User: What does the starting design look like, and how does it sit on its target, a DUF3558 domain-containing protein from Pseudonocardiaceae?

Target sequence: MNRIRMWLAVALAASALTGCAYSINGTPVPMAGGEAATSASTTSSSSGGAPKIAKQRTVAGVDPCKLLTADDLKPIGKLTKDPARKDDVIQESCQYVVDDGSAGGRSVVTALYQQYEQVRARQGKGHEEVVDGHSAWVYCDAGSGDMACTATIAVNKNRSVLVAMTTKTGVADQVLATMQPLMKAVLSRMPLA

Starting minibinder: QEEKSEKEELEELKEKLYEELFIFRILRNLGGDDTDEAIRKYMKILRKMLKEMEEKEEKSEQQ

A model of the two together, with the target as the first chain:
């Protein structure tokens, strides 16, 4: 069995039985604030409050496949095919396939997504970042041979926009750094409410 | 003719499987009750693609 078959089979097997479902409310979050080694001056509000929303934006009429361009993606690789809706996998989503020279390349996904607080409650191991005055809940999960990061950016009281990336290489901080310009680009293209 | 070889079909299938697996990883990362049905449905699709890939590899190895 070659390495690609083994990797695909392991990834599928790891996913097969557990659909999901950490009951997010049951997941302990050890970072209840008091970061002993972390500078308090850099700490954003980590939970509980309303998200920061500098400019209210709407998801109405937005096509997630229009939120990123090939130029936006150029620093991470070449967009090799037209962006494609993936509504049957993630509702109101679009997948951008980027060739970066590695096997499988990178996948960037945008989506018109659910309320920021719902995602924050579900992804207890995530943390808040601020992107152009908007709260973004960021969570990365290392798989067997890949890294998947999601950023859920609050755009109004009830909705967010998702920017996510899966790649076979890189650690969470590197993937998140690569995502920063993409998050700004996506947010800037969401219509003002 | 423009008939694709079995090797070309296998490589195309591998590329498509990577694409589907990568977005599936994001679906898993997102979680939530509303994703359970999508996960089950999509796993069937991925298993079918993996089986098709294995069959084409076997044919390619038999020469």

Expert: All structures and binding effects described here are computer predictions, not laboratory measurements. The binder has two helices. The first lays Phe22, Ile23, Ile26, Leu27 and Leu30 across the target's strands and the loop bearing Val89 and Ile90. Binder Glu19 and Glu20 pair with target Lys81 and Lys86, and binder Arg25 with target Asp141 and Asp146. The second helix rests against the target's N-terminal helix.

User: What happens in the first round, with E20V/L30F?

Expert: Computed binding goes down sharply. Val20 cannot keep the salt bridge to target Lys86. Phe30 still meets target Tyr113 and Leu162 but loses the leucine's contacts with Ile90 and Thr150, and the binder shifts. Either substitution could be responsible.

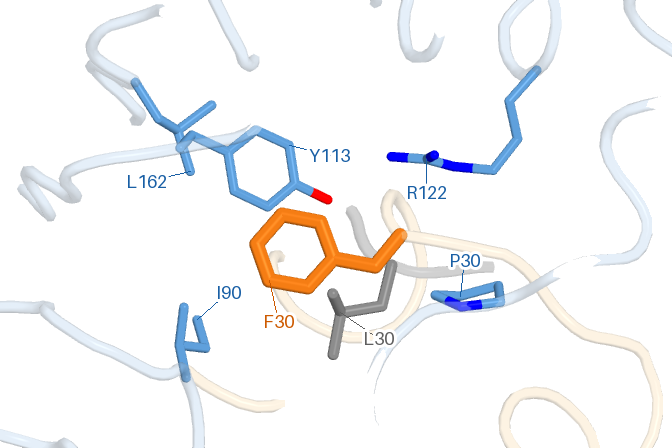
L30F near target Ile90, Tyr113 and Leu162, with the old binder overlaid on the new pose, the old side chain gray, the new one orange and target residues blue. Each close-up shows one of several predicted models, with close polar atoms joined by dashes; the description keeps to bonds found in a majority of the models.

User: And L27F/L30S?

Expert: The pair scores far below the parent sequence. Phe27 keeps target Ile90 but loses Val89. Ser30 hydrogen-bonds to target Tyr113 while giving up Ile90, Thr150 and Leu162. A small polar group probably cannot replace that nonpolar contact, although the two substitutions are not separated.

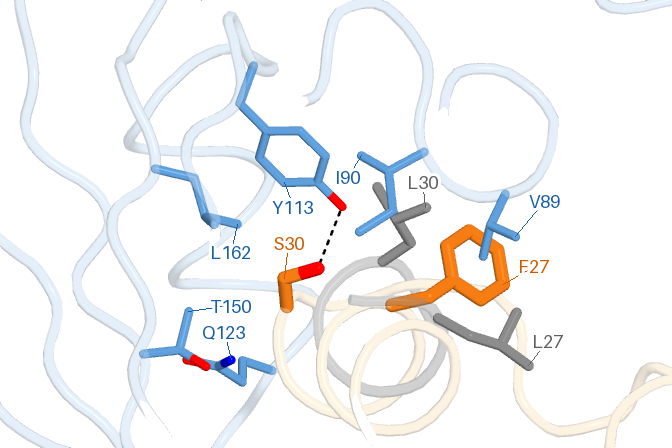
L27F/L30S with target Val89, Ile90, Tyr113 and Leu162.

User: How does I23Q/L30T fare?

Expert: It is disfavored by the calculation, and the binder adopts a different pose. Gln23 hydrogen-bonds to target Ser93 and the Ile90 backbone but leaves Gln95 and Val109. Thr30 bonds to target Tyr113 and loses Ile90 and Leu162. The new hydrogen bonds apparently do not repay the lost hydrophobic packing.

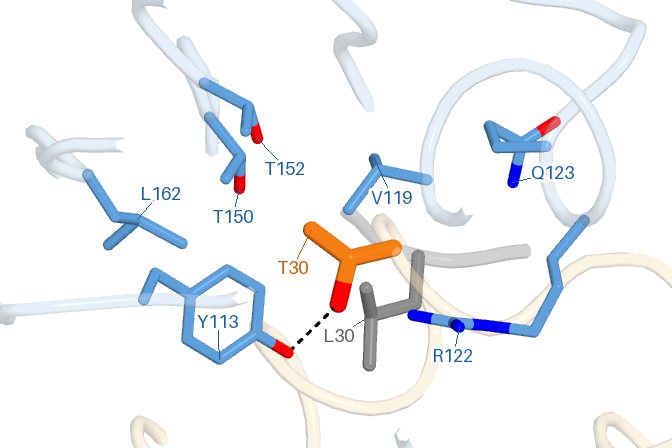
L30T with target Tyr113, Val119, Arg122 and Thr150.

User: What about L21E/I26T?

Expert: Computed binding is essentially unchanged. Glu21 trades contact with target Trp7 for a salt bridge to Lys168, but also sits near the like charge of Asp146. Thr26, branched like isoleucine, keeps target Ile90 and Val109, loses Ala164 and hydrogen-bonds to Thr166. Gains and losses may cancel, and the parent sequence stays.

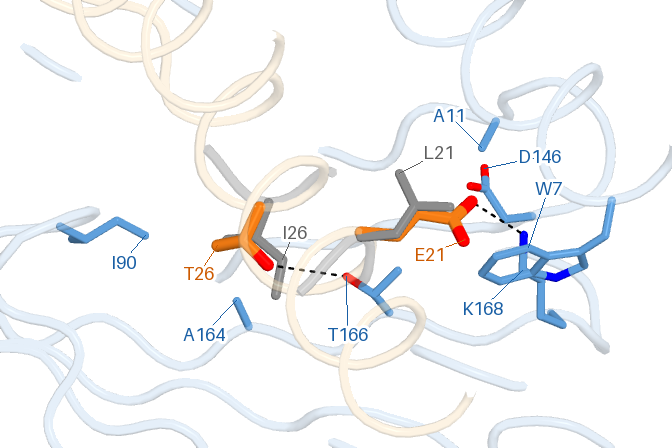
L21E/I26T with target Trp7, Ile90, Asp146, Thr166 and Lys168.

User: Next is E19D/L30M. What is predicted?

Expert: This one scores below the parent sequence. Asp19 preserves the glutamate's contacts with target Lys81, Gln95 and Val97, while Met30 loses only Thr150. Flexible methionine may fit less snugly than leucine, but such similar contacts explain little, and the shorter acid could also contribute.

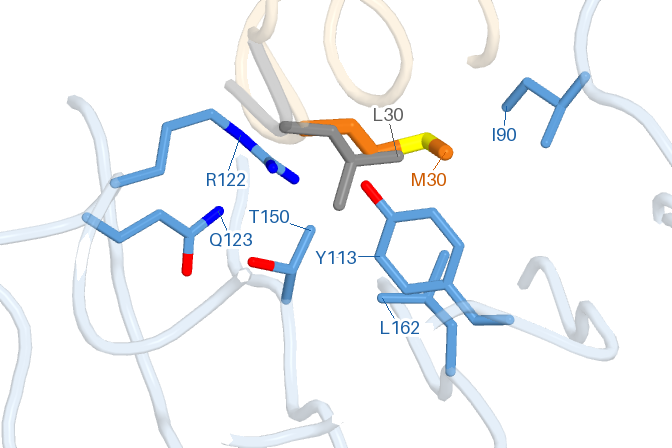
L30M with target Ile90, Tyr113, Thr150 and Leu162.

User: What does F22G/L30Y do?

Expert: The calculation strongly disfavors it. No reliable binding arrangement emerges, so there are no new contacts to compare. Glycine removes the ring that lay against target Trp7, Ser107 and Lys168 and tends to destabilize helices, while tyrosine may crowd the site around target Tyr113. Both explanations are conjecture.

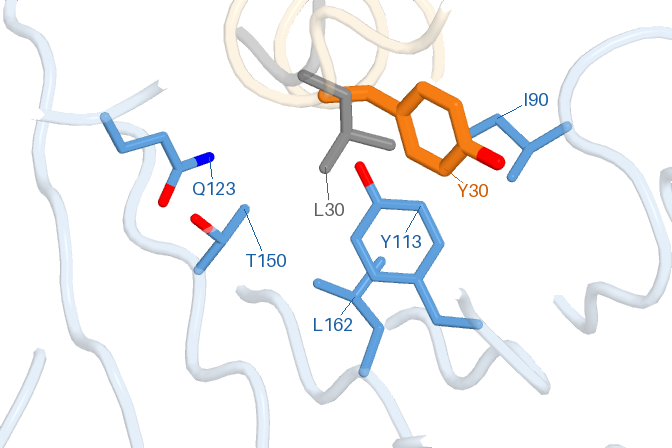
L30Y with target Ile90, Tyr113, Thr150 and Leu162.

User: And L27W on its own?

Expert: It scores about level with the parent sequence and is not kept. Trp27 retains target Val89 and Ile90 and adds Ile24. The binder shifts, and its Glu20 loses the salt bridge to target Lys86. Position 27 seems to have room for bulk without profiting from it.

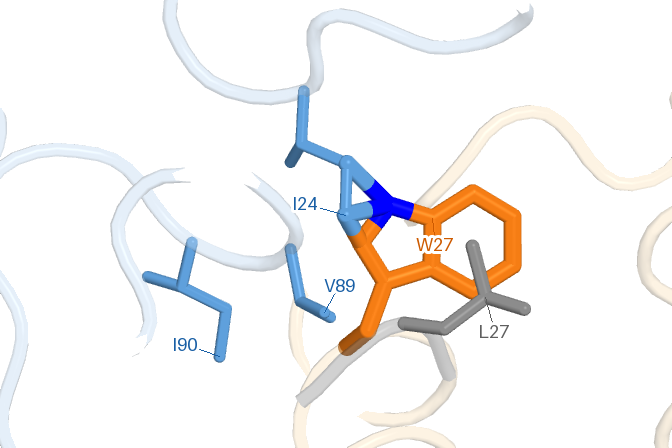
L27W with target Ile24, Val89 and Ile90.

User: How about I26D/M43I?

Expert: Computed binding drops steeply, and the binder cannot be placed with confidence. Ile26 lay among target Ile90, Val109 and Ala164, where burying a carboxylate would probably be costly. Met43, on the second helix, touched target Ala16, and its replacement may share the blame.

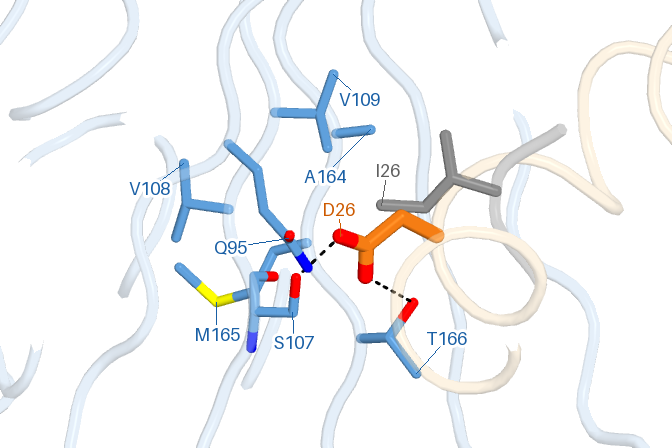
I26D with target Val109, Ala164 and Thr166.

User: What if L30F is made alone?

Expert: It is disfavored by the calculation. Phe30 leaves target Ile90 and reaches Val119, Trp137, Tyr139 and Thr152. The binder shifts, its Tyr18 losing target Gly104 and its Phe22 losing a backbone hydrogen bond to Thr166. The ring finds new neighbors, but perhaps only by displacing the helix. The larger drop in the first round suggests that E20V added a cost there.

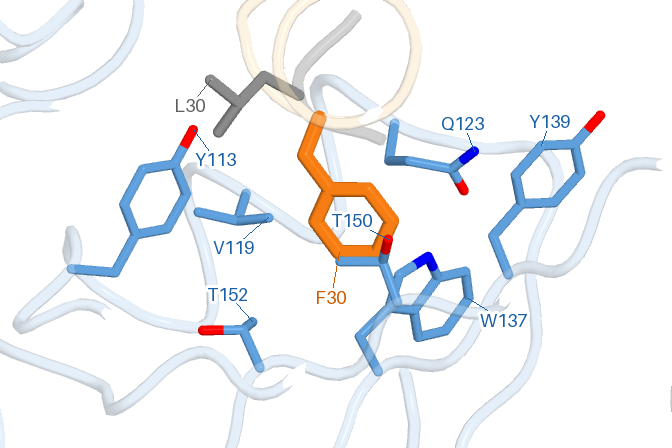
L30F with target Tyr113, Val119, Trp137 and Tyr139.

User: What comes of F22N/R25L?

Expert: Computed binding hardly moves, so the parent sequence stands. Asn22 replaces the ring's broad contact with hydrogen bonds to target Thr166 and the Gly105 backbone. Leu25 still touches target Asp146, but the salt bridges to it and Asp141 are gone. The pose shifts, and binder Glu15 picks up target Ala103 and Gly104, which may compensate. Neither the ring nor the arginine appears indispensable in this combination.

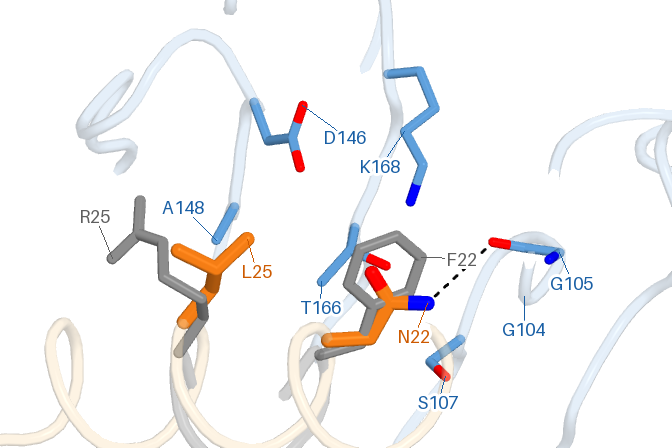
F22N/R25L with target Gly105, Ser107, Asp146 and Thr166.

User: And K14Y?

Expert: The variant scores below the parent sequence. Lys14 rested against target Ile4, whereas Tyr14 finds no lasting partner, and binder Asn29 slips off target Thr150. Lysine may also help stabilize this glutamate-rich helix, but that is an inference.

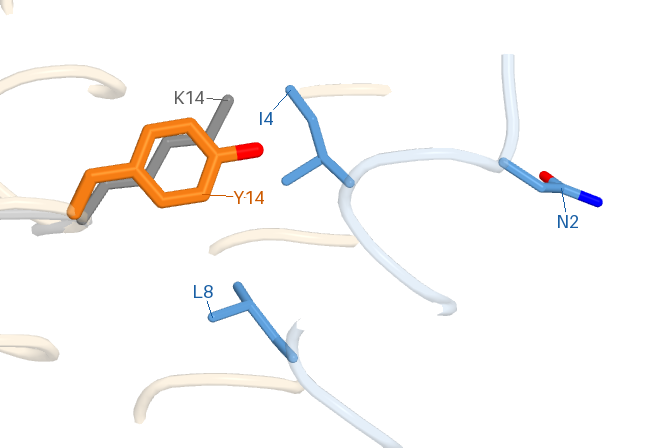
K14Y with target Asn2, Ile4 and Leu8.

User: What is the result for L21I?

Expert: The calculation has no real preference, and the substitution is not adopted. Ile21 keeps target Trp7 and adds Leu8. Since glutamate was also tolerated here, alongside I26T, position 21 looks undemanding.

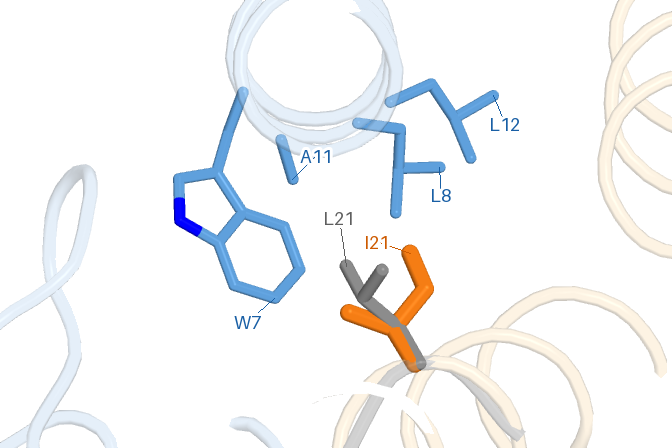
L21I with target Trp7, Leu8, Ala11 and Leu12.

User: How does L27K do?

Expert: Computed binding goes up, and this becomes the parent sequence. Lys27 keeps the contacts with target Val89 and Ile90, adds Ser23, and hydrogen-bonds to the Val89 backbone. Lysine suits the rim of a hydrophobic patch, offering a nonpolar stem and a polar tip, which may be its advantage over leucine and tryptophan. As the pose shifts, binder Leu10, Leu13 and Phe24 also meet target Ile4, Leu8 and Val89, respectively.

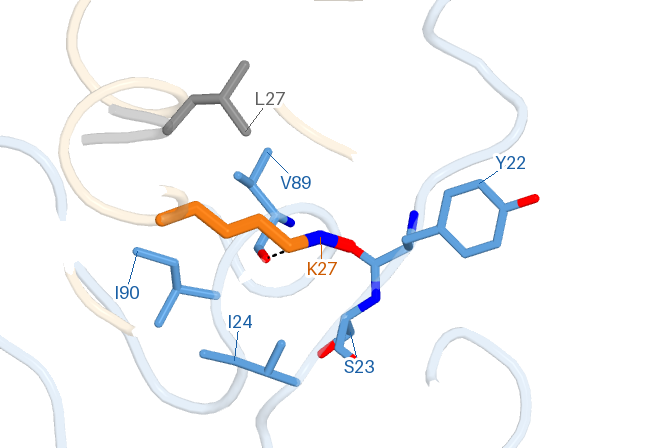
L27K with target Ser23, Val89 and Ile90.

User: With Lys27 in place, what does E19Q/I23D do?

Expert: It scores far below the new parent sequence. Neutral Gln19 loses the salt bridge to target Lys81 and the backbone hydrogen bond to Gln95. Asp23 pairs with target Lys86 and bonds to Gln95, but abandons Ile90 and Val109. As with Gln23, polar bonds seem a poor exchange for nonpolar contact, though the lost charge at 19 may matter too.

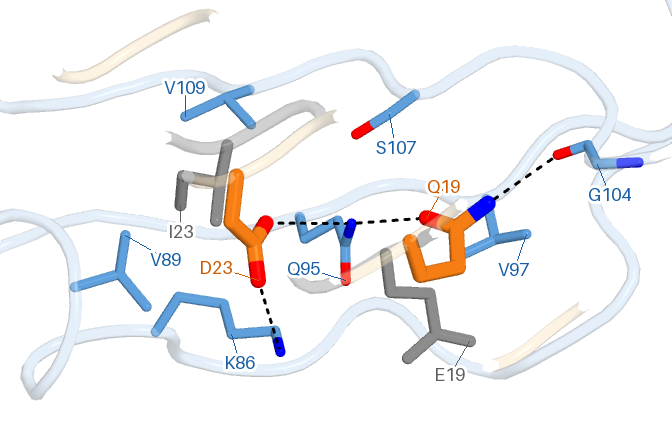
E19Q/I23D with target Lys86, Val89, Gln95 and Val97.

User: And I26R?

Expert: It is heavily disfavored by the calculation, which finds no dependable pose. In the current parent sequence, Ile26 nestles against target Ile90, Thr150, Ala164 and Met165. A long, charged side chain probably cannot be buried there. Taken with the aspartate and threonine rounds, this suggests a need for something compact and uncharged.

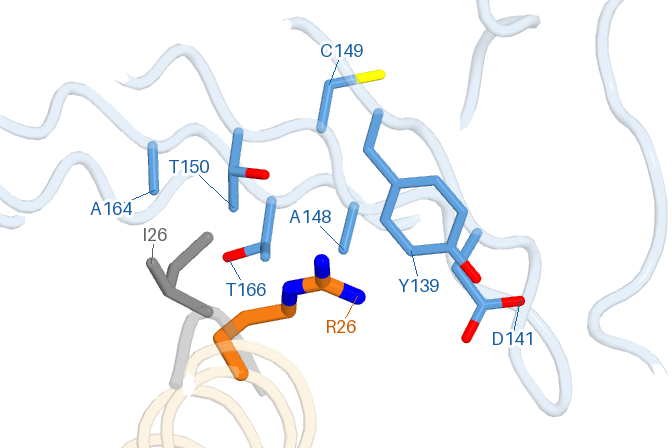
I26R with target Ala148, Thr150, Ala164 and Thr166.

User: What about I23W?

Expert: Computed binding goes down by a wide margin. Trp23 keeps the isoleucine's neighbors, target Lys86, Val89, Ile90 and Val109, and adds Gln95. However, the binder shifts, and its Glu19 loses both the Lys81 salt bridge and the Gln95 backbone bond. The large ring probably pushes the helix out of place, so hydrophobicity alone seems insufficient here.

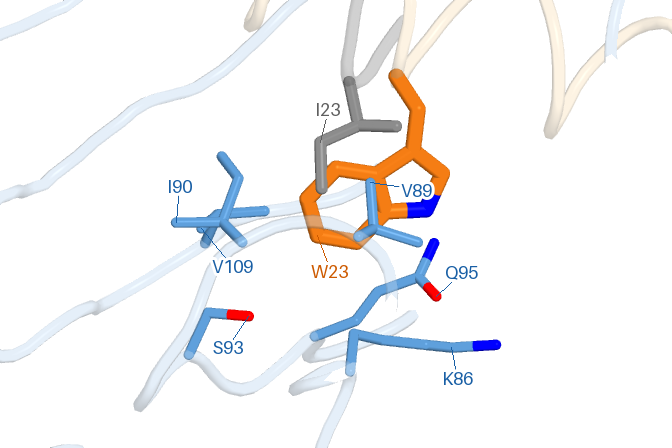
I23W with target Lys86, Val89, Ile90, Gln95 and Val109.

User: How does F22A/G32D turn out?

Expert: The pair is favored by the calculation and becomes the parent sequence, with Lys27 retained. Ala22 only grazes target Gln95, Ser107 and Thr166, while Asp32 hydrogen-bonds to target Tyr113, where the loop glycine had no stable contact. In the shifted pose, binder Ile26 reaches target Thr166 and Asn29 bonds to Thr150 and the Tyr139 backbone, although Lys27 loses its hydrogen bond. Alanine, which favors helices as glycine does not, may let the helix settle, or the aspartate may supply the gain. Neither is tested alone.

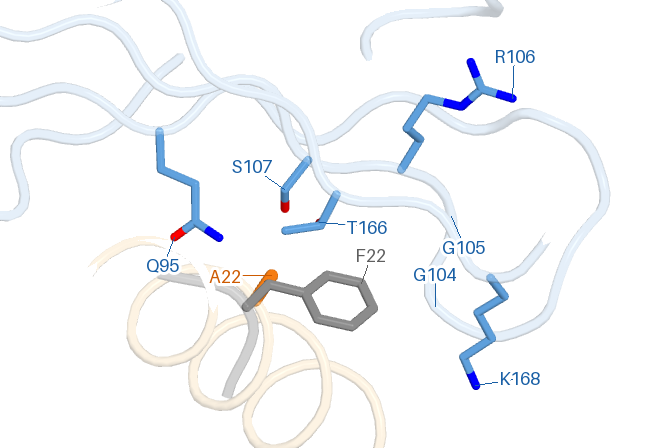
F22A with target Gln95, Ser107, Thr166 and Lys168.

User: And D33S?

Expert: It scores about the same as the parent sequence, which is retained. Neither aspartate nor serine at this loop position makes a persistent contact with the target, which fits the lack of effect.

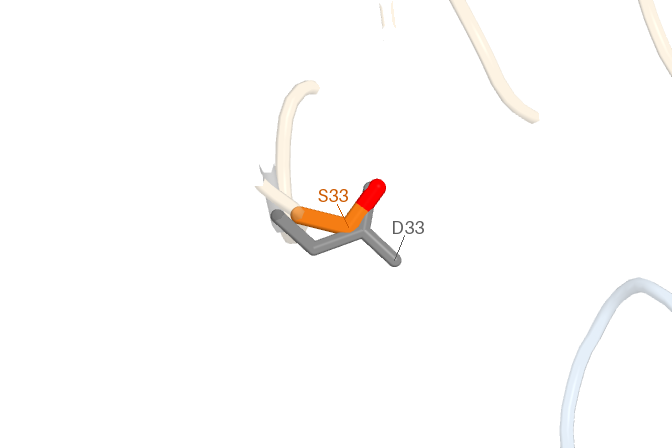
D33S, with no target residue close enough to be drawn.

User: Which design comes out best overall?

Expert: The one carrying F22A/L27K/G32D. Its computed binding is far above that of the starting design, and its interface is predicted with confidence.

Final sequence: QEEKSEKEELEELKEKLYEELAIFRIKRNLGDDDTDEAIRKYMKILRKMLKEMEEKEEKSEQQ

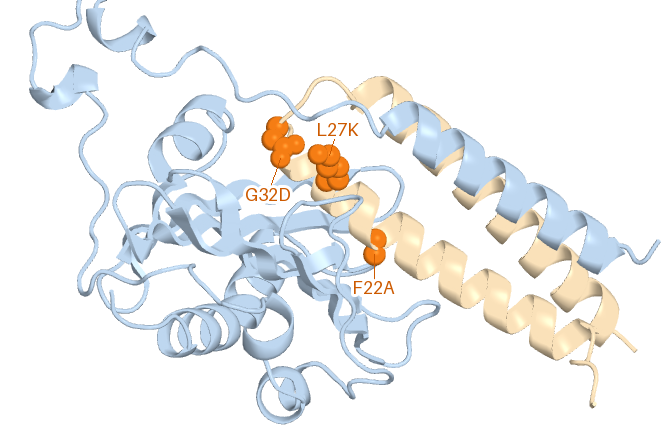
The final complex, with the target pale blue, the binder pale orange and the side chains that differ from the start as orange spheres.

User: So what does this target want from a binder?

Expert: The predictions favor a helix with medium-sized aliphatic side chains at binder positions 23, 26 and 30, gathered around target Ile90. Ile23 also covers target Val89 and Val109, Ile26 covers Val109 and Ala164, and Leu30 covers Tyr113, Thr150 and Leu162. Every variant replacing Ile23 or Leu30 scores lower, though most carry a second substitution. Position 26 tolerates threonine, at least alongside L21E.

Around that core, the predictions favor polar partners: Glu19 for target Lys81, Asn29 for Tyr139 and Thr150, and Lys27 at the edge of the Val89 loop. Alanine at binder position 22 and aspartate at 32, facing target Tyr113, are favored as a pair. Binder Arg25 keeps its salt bridges to target Asp141 and Asp146 but may be replaceable, and positions 21 and 33 look permissive.

The predictions argue against charge at binder position 26, large rings or polar side chains at 23 and 30, and tyrosine at 14. On this target, extra contacts do not seem to help when they come at the expense of the core's fit.